# Reviewing a minibinder against a Roseibium META domain-containing protein

The target is a META domain-containing protein from Roseibium.

Target sequence: MRIVRERWKAVCGGIALCAALVSGQADRAAGQDVPAGLVAVWRVEAISGEPVDPGIGASLEFEGSGTVDGSGGCNSLFGPYSNEDGFRIGPLAVTRKACPPNVLTQEQALLKAISAVRDFRLDSDNQLLVLMNGTGDEVVRLSAGK

Starting minibinder: DEYEEFLEKYADKNYKGYIFEFLQVGGKYYVFIFKDDRLIEIFKAKSFKDLKKSFEAFLDKIQ

In silico complex, binder last:
């Protein structure tokens, strides 16, 4: 994946301008119409119904600013998310580290699943997050991180 | 300020084949580290002090 440097300049108008914008009411004007409970750290538990290897340790953190960051188990990831015209995650910048094959395989499955996300569901306690594709099928299941 | 001086020193300059992009958003600090147009590292911190610490540790490693 090519870096998103130029896209960030277009979205934020440069680093200094982004710094000025982040102090405000980082709310729906920042491009997000999502429950406050989504704005948290989430540990990946399953990808398309298949439990992950808990030793790999994949996670996502959604920020109120409209960015998501985390780890696929080996590589770090960062990019936008939006719920303005359907729920979308990405495009993601992903580091290109050398990873063990089993970790890379799980990470690639996660990234593919994230690219298919079109909706989400939170439980009433904000402890379970389910990301769903365009037909409502679970593609990622996550638990609240601490 | 100290963050702006830090950016003037490191941002968007070729440093031993690396390029550093810095971002402050949502009250968090990020640095994206590129080598030969490949993104190789992302550091995130809740403060400039902590970001600087992670970044300077990286610089020590690649010297």
């Amino acid at each position: 994946m090519r870096i998103v440097r130029e896209r960030w300049k277009a979205v934020c108008g440069g680093i200094a301008l982004c710094a000025a914008l982040v102090s405000g009411q980082a709310d729906r004007a920042a491009g997000q119409d999502v429950p406050a409970g989504l704005v948290a750290v989430w540990r990946v538990e399953a990808i398309s119904g298949e439990p992950v290897d808990p030793g790999i340790g994949a996670s996502l953190e959604f920020e109120g600013s409209g960015t998501v960051d985390g780890s696929g188990g080996c590589n770090s990831l960062f990019g936008p998310y939006s719920n303005e015209d359907g729920f979308r995650i990405g495009p993601l910048a992903v580091t290109r580290k050398a990873c063990p094959p089993n970790v890379l395989t799980q990470e690639q499955a996660l990234l593919k699943a994230i690219s298919a996300v079109r909706d989400f569901r939170l439980d009433s306690d904000n402890q379970l997050l389910v990301l769903m594709n365009g037909t409502g099928d679970e593609v990622v299941r996550l638990s609240a991180g601490k | 300020d100290e963050y702006e001086e830090f950016l003037e020193k490191y941002a968007d300059k070729n440093y031993k084949g690396y390029i550093f992009e810095f971002l402050q958003v949502g009250g968090k600090y990020y640095v994206f580290i590129f080598k030969d147009d490949r993104l190789i590292e992302i550091f995130k911190a809740k403060s400039f002090k902590d970001l600087k610490k992670s970044f300077e540790a990286f610089l020590d490693k690649i010297q």

Nothing was tested at the bench, so every structure and binding outcome here is a model's prediction.

## L7S, L23I and V25S

The binder's helical Leu7 made no lasting target contact, while on its first strand Leu23 rested on target Phe78 and Val25 on target Thr67. Mutating all three gave a poorer predicted binder than the starting design.

The pose shifted, Ser7 stayed clear of the target, Ile23 only grazed Phe78, and Ser25 hydrogen-bonded to Thr67. That bond may not have repaid the lost nonpolar packing, though no mutation was isolated.

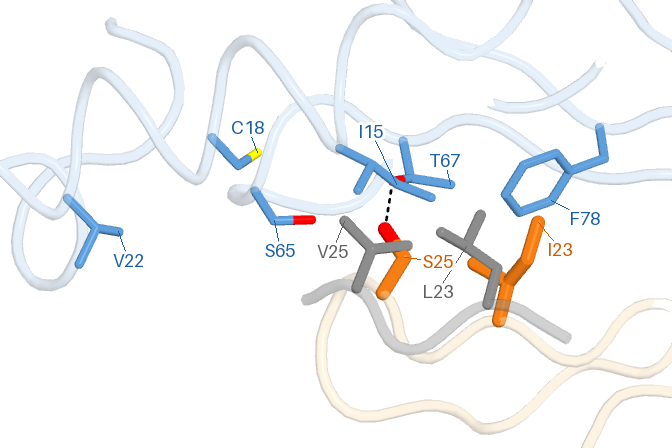
L23I and V25S near target Thr67 and Phe78, with old side chains in gray, new ones in orange and target residues in blue. The close-ups each come from a single predicted structure, whose polar contacts are dashed; some don't hold up in repeat predictions, and the text doesn't count them.

## V25I, K28Q and Y30K

Binder Val25 touched target Thr67. On the binder's second strand, Lys28 formed a salt bridge with target Glu63, and Tyr30 hydrogen-bonded to target Asp69 while lying against Phe78. The candidate was far inferior by the score.

It could not be placed reliably on the target. Removing both a charge pair and an aromatic ring was a plausible cause.

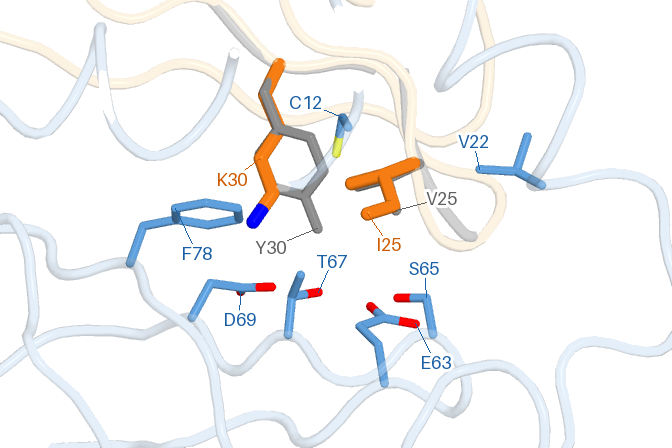
Y30K and V25I, overlaid on the earlier pose, near target Thr67, Asp69 and Phe78.

## Y30F

This mutation removed only the hydroxyl of binder Tyr30, the residue contacting target Asp69 and Phe78. The result was a much poorer predicted binder.

Phe30 packed against both residues but could not hydrogen-bond to Asp69. Binder Lys28 gained salt bridges to target Glu61 and Asp69, while binder Lys44 lost its bridge to Glu63. The hydroxyl probably mattered because a carboxylate covered by a ring needs a polar partner.

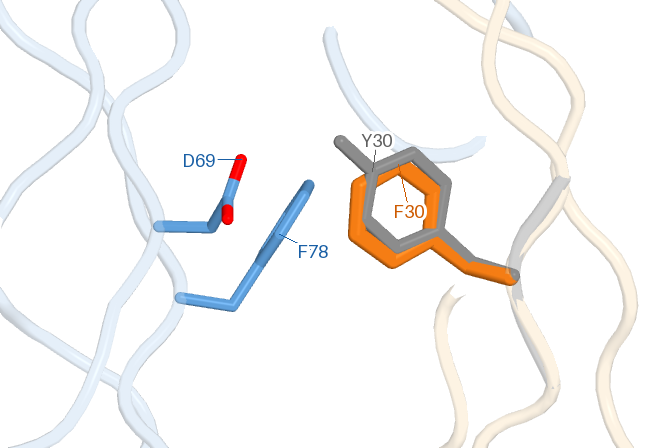
Y30F beside target Asp69 and Phe78, with the old binder overlaid on the new pose.

## V25I

Binder Val25, which sat against target Thr67, grew by one carbon. This candidate was superior by the score and replaced the starting design as the incumbent.

In a shifted pose, Ile25 packed on target Ala26 and Ser65, and binder Arg38 no longer lay close to the like charge of target Arg96. Longer nonpolar reach and reduced repulsion may both have helped. The result also pointed to K28Q or Y30K as the trouble in the earlier combination.

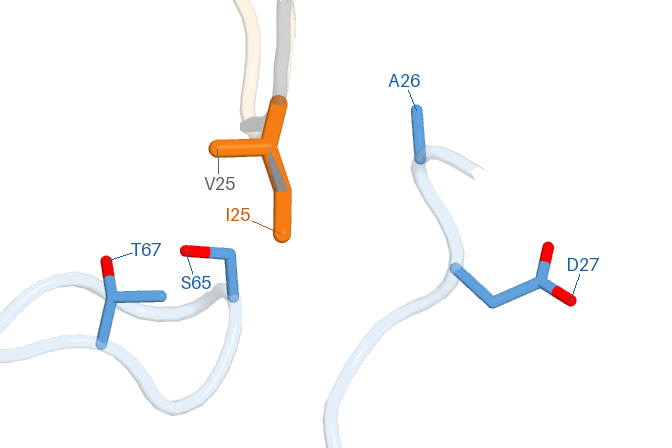
V25I near target Ala26, Ser65 and Thr67, with the old binder overlaid on the new pose.

## I25V, I42V and K44R

Binder Ile25 contacted target Ala26 and Ser65. On the binder's third strand, Ile42 nestled against target Ser76, Leu77 and Thr95, and Lys44 paired with target Glu61, Glu63 and Asp69. Changing them together produced a much poorer predicted binder than the incumbent.

No dependable pose emerged. The valines may have left gaps, or arginine's broader head may have fitted the acidic cluster badly.

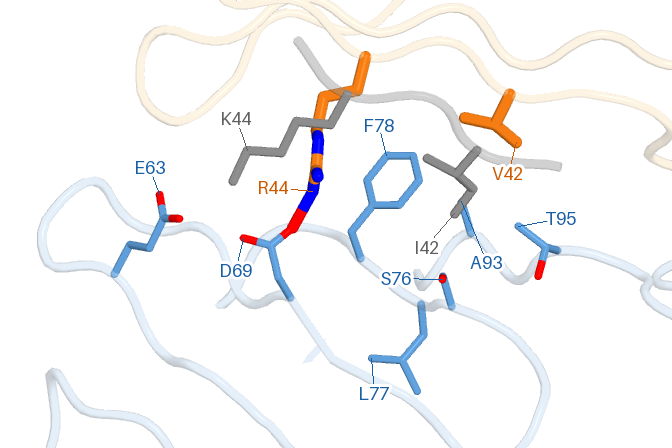
I42V and K44R near target Glu63, Asp69, Ser76, Leu77 and Thr95.

## D12E

Asp12, in a binder loop, formed a salt bridge with target Arg7. Lengthening it to glutamate left the candidate level with the incumbent by the score, so Asp12 stayed.

Glu12 lay against target Val4 instead, as did binder Glu21, and binder Asp37 picked up a bridge to Arg7. One acid apparently stood in for another.

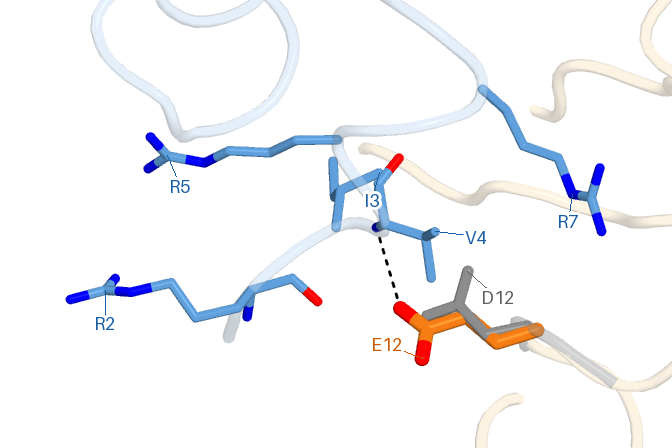
D12E near target Val4 and Arg7.

## I19V, F22T and I25S

On the binder's first strand, Ile19 and Phe22 had no persistent target partners, while Ile25 touched target Ala26 and Ser65. The triple mutant was a poorer predicted binder.

Val19 reached target Arg7, Thr22 made no stable contact, and Ser25 merely brushed target Glu63, Ser65 and Thr67. Binder Glu21 also left target Trp8. Serine was probably too small and polar for position 25, although losing Phe22 could have unsettled the binder's own fold.

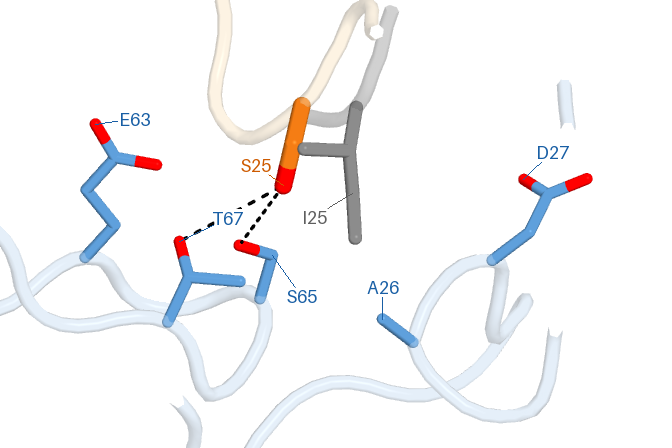
I25S near target Ala26, Glu63, Ser65 and Thr67.

## F22Q, Q24R and I25V

Binder Phe22 and Gln24 did not engage the target steadily, and Ile25 lay on target Ala26 and Ser65. By the score, this candidate was inferior to the incumbent.

Gln22 found no partner, Arg24 skimmed target Asp27, and Val25 packed on target Ala26, Thr67 and Phe78. Binder Glu21 again left Trp8. The decline agreed with the earlier preference for isoleucine over valine, but the other mutations may have contributed.

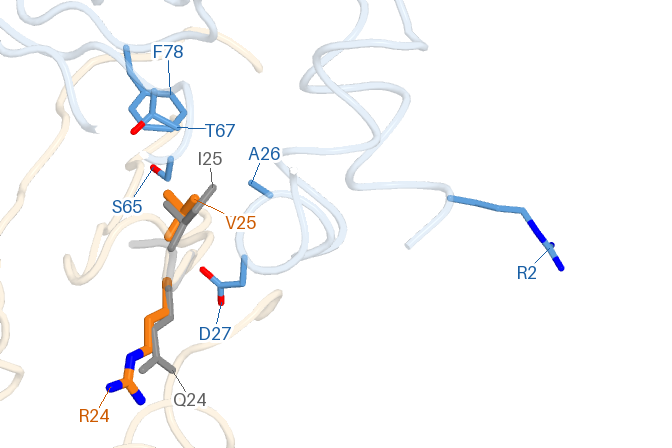
I25V and Q24R near target Ala26, Asp27, Thr67 and Phe78.

## E21A, L39I and E41D

Binder Glu21 packed against target Arg7 and Trp8 and formed a salt bridge with Arg7. On the third strand, Leu39 touched target Ala93 and Thr95 and shared a backbone hydrogen bond with Arg96, while Glu41 paired with target Lys97. The candidate was a far poorer predicted binder.

Its position on the target was uncertain. Alanine removed a charge and isoleucine moved a branch next to the backbone, either of which could have been costly.

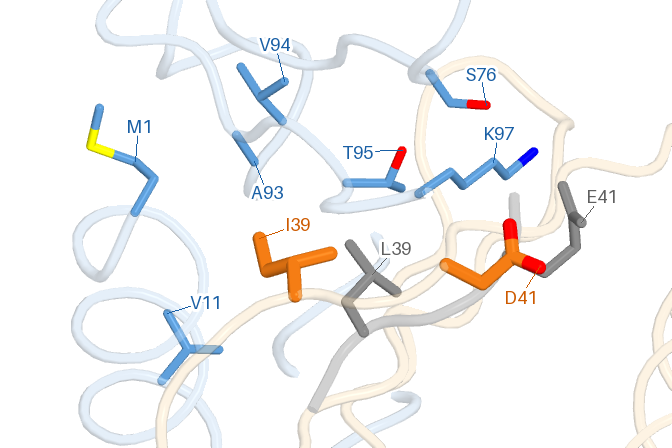
L39I and E41D near target Ala93, Thr95 and Lys97.

## E21F

Here binder Glu21, the partner of target Arg7 and Trp8, was replaced on its own. Phenylalanine proved greatly inferior by the score.

The ring packed on Trp8, but the contacts with Arg7 disappeared, and binder Ile25 came away from target Ser65. Aromatic packing apparently could not replace an acid beside the arginine.

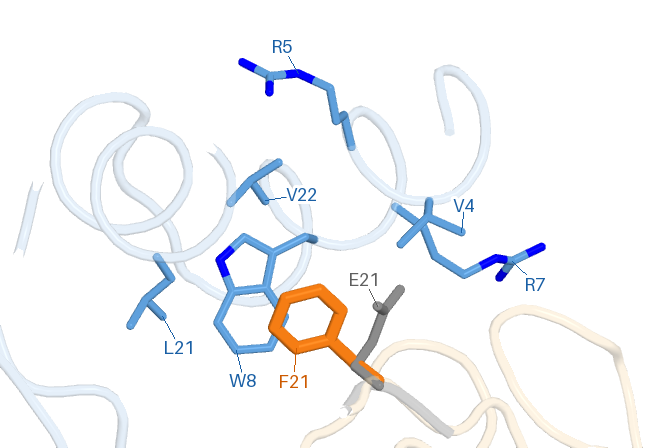
E21F near target Arg7 and Trp8.

## E41K

This mutation reversed the charge of binder Glu41, which had formed a salt bridge with target Lys97. It made a much poorer predicted binder.

The model could not settle on a binding arrangement. The likely reason was that an attraction had become a repulsion between lysines, in a loop that also carries target Arg96.

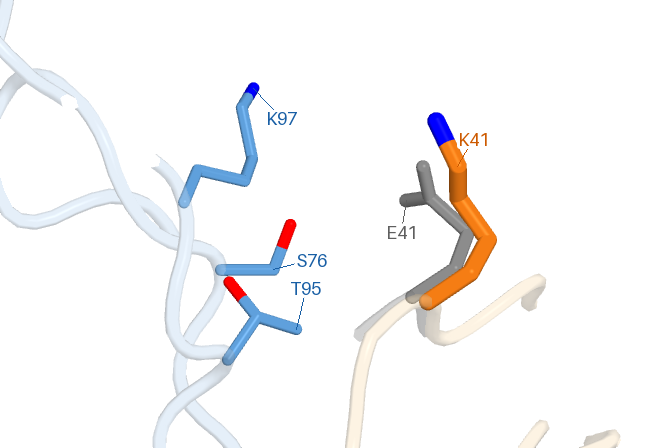
E41K near target Thr95 and Lys97.

## L23H

Binder Leu23 had leaned on the ring of target Phe78. With histidine there, the candidate was far inferior to the incumbent by the score.

His23 contacted target Ile15 instead. Binder Ile25 lost target Ser65 and binder Leu39 lost target Ala93, although binder Asp37 gained a bridge to Arg7. A flat, polar ring probably suited this hydrophobic spot less well than leucine.

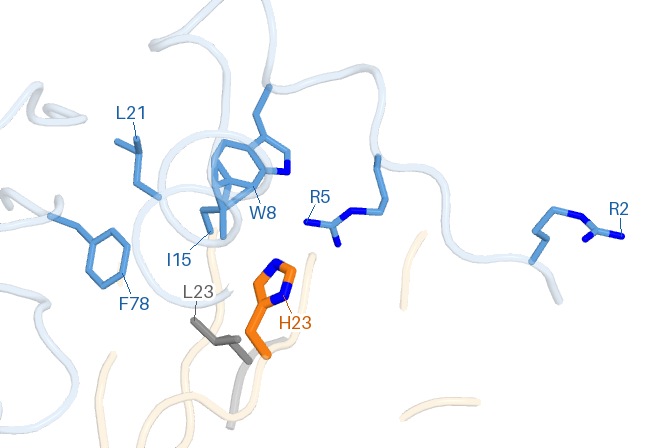
L23H near target Ile15 and Phe78.

## E21I, F22I and F32Y

Binder Glu21 engaged target Arg7 and Trp8, Phe22 had no regular target contact, and Phe32 on the second strand packed against target Trp8 and Phe78. A far poorer predicted binder resulted.

There was no trustworthy pose to inspect. Losing the acid at 21 may have sufficed, given E21F, but Tyr32 could also have pushed a hydroxyl into an aromatic patch.

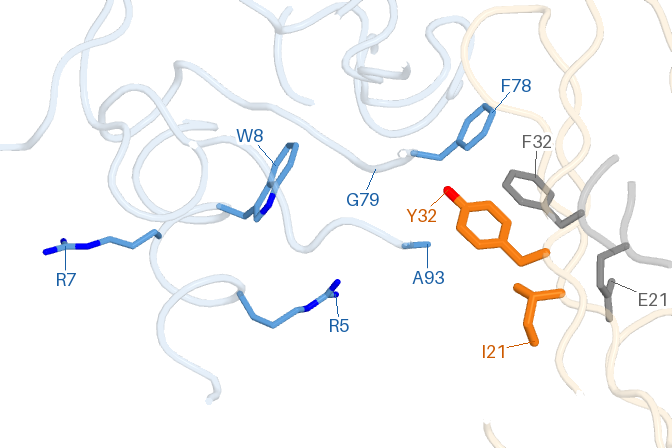
F32Y and E21I near target Arg7, Trp8 and Phe78.

## E21F, D37E and L39K

Binder Glu21 contacted target Arg7 and Trp8, loop residue Asp37 had no steady partner, and Leu39 lay along target Ala93, Thr95 and Arg96. The score marked this candidate as greatly inferior.

It lacked a convincing pose, whereas E21F alone had retained one. Lys39 may have added to the damage by replacing nonpolar packing with a positive charge near Arg96.

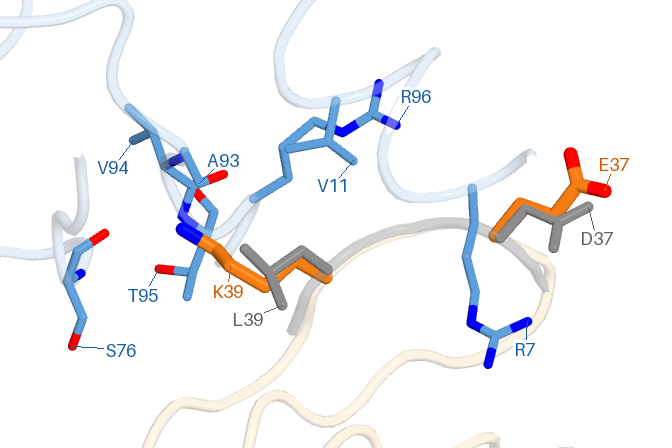
L39K and D37E, overlaid on the earlier pose, near target Arg7, Thr95 and Arg96.

## E21D, E41D and K46R

Binder Glu21 paired with target Arg7 and packed on Trp8, Glu41 paired with target Lys97, and loop residue Lys46 had no lasting contact. The candidate was a better predicted binder and became the incumbent, carrying all three mutations forward.

The pose shifted. Asp21 kept the Arg7 bridge and hydrogen-bonded to Trp8, Asp41 kept Lys97, and Arg46 formed bridges to target Glu61 and Glu63. Binder Leu23 gained target Val22, and Ile25 moved from Ser65 to Thr67. Binder Lys28 took over Glu61 from Lys44, while Leu39 left Ala93.

Keeping both acids while adding polar contacts probably helped, though the credit could not be divided. E41D was evidently tolerated here, making E21A or L39I the likelier fault in their earlier combination.

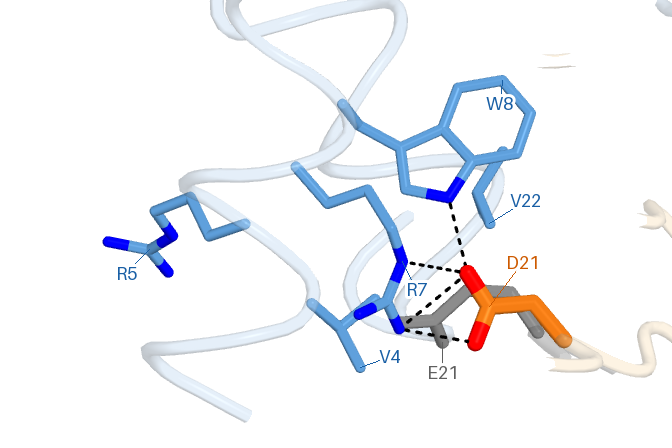
E21D near target Arg7 and Trp8.

## S47L

Ser47, in a binder loop, had no sustained target contact. Leucine there made neither a better nor a poorer predicted binder, and was not adopted.

Leu47 also stayed off the target, which probably explained the tie. Binder Lys28 stopped packing on target Glu63 at no evident cost.

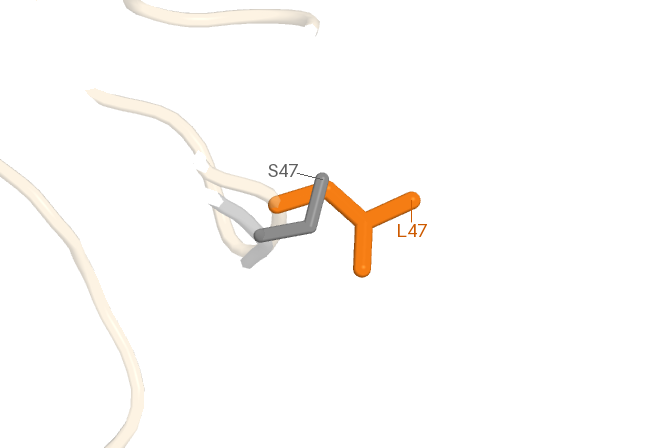
S47L, with no target residue close enough to be drawn.

## G26H, Y30H and I42V

Binder Gly26, in a loop, lightly touched target Glu63 and Ser65. Tyr30 hydrogen-bonded to target Asp69 and packed on it and Phe78, while Ile42 rested on target Ser76 and Thr95. Against the incumbent, the candidate was much inferior by the score.

No credible pose was found. Histidine may have strained the turn at 26 or fallen short of Asp69 at 30, and valine may have underfilled position 42.

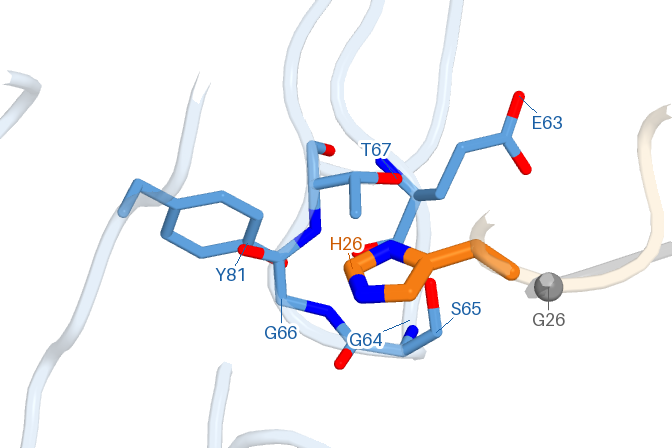
G26H, overlaid on the earlier pose, near target Glu63 and Ser65.

## Q63N

The binder's C-terminal Gln63 made no consistent target contact. Shortening it to asparagine gave an essentially equal predicted binder, and the incumbent stood.

Asn63 likewise had no partner, so this terminus probably contributed little to the interface.

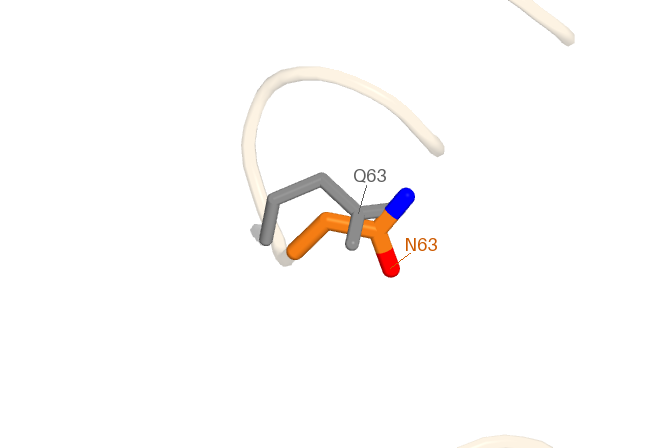
Q63N, with no target residue within drawing range.

## The resulting design

The best design carried E21D, V25I, E41D and K46R. It was a far better predicted binder than the start, with a confidently modelled interface.

Final sequence: DEYEEFLEKYADKNYKGYIFDFLQIGGKYYVFIFKDDRLIDIFKARSFKDLKKSFEAFLDKIQ

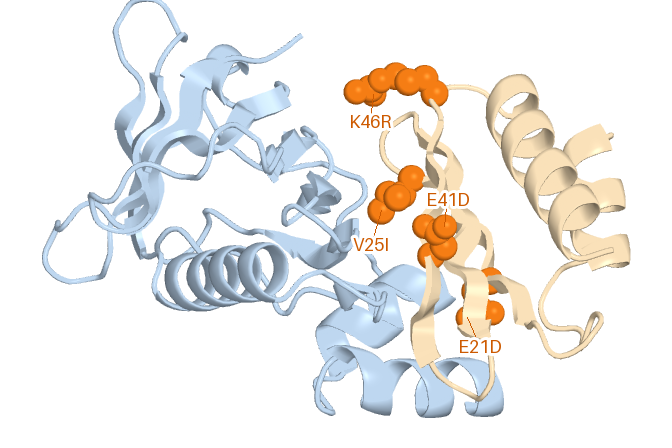
The final complex, with the target in pale blue, the binder in pale orange and side chains that differ from the start as orange spheres.

## What the predictions favor for this target

The predictions favored a binder sheet with a hydrophobic center. Binder Leu23 and Phe32 covered target Phe78, with Phe32 and Phe34 against Trp8. Ile25 met target Thr67, Leu39 and Ile42 met Thr95, and the backbone of Leu39 hydrogen-bonded to Arg96. Single mutations supported leucine over histidine at 23 and isoleucine over valine at 25. Positions 32, 39 and 42 changed only in combinations, and position 34 was never varied.

Around that center, the predictions favored complementary polar groups. Binder position 30 needed tyrosine's hydroxyl for target Asp69, position 21 an acid for Arg7, and position 41 an acid for Lys97. Binder Lys28, Lys44 and Arg46 together answered the acidic cluster of target Glu61, Glu63 and Asp69.

The clearest things to avoid were removing the Tyr30 hydroxyl, making position 21 nonpolar, putting a positive charge at 41 and placing histidine at 23. Serine at 25 and valine at 42 appeared only in losing combinations, which was weaker evidence. The substitutions tried at 12, 47 and 63 left predicted binding about the same.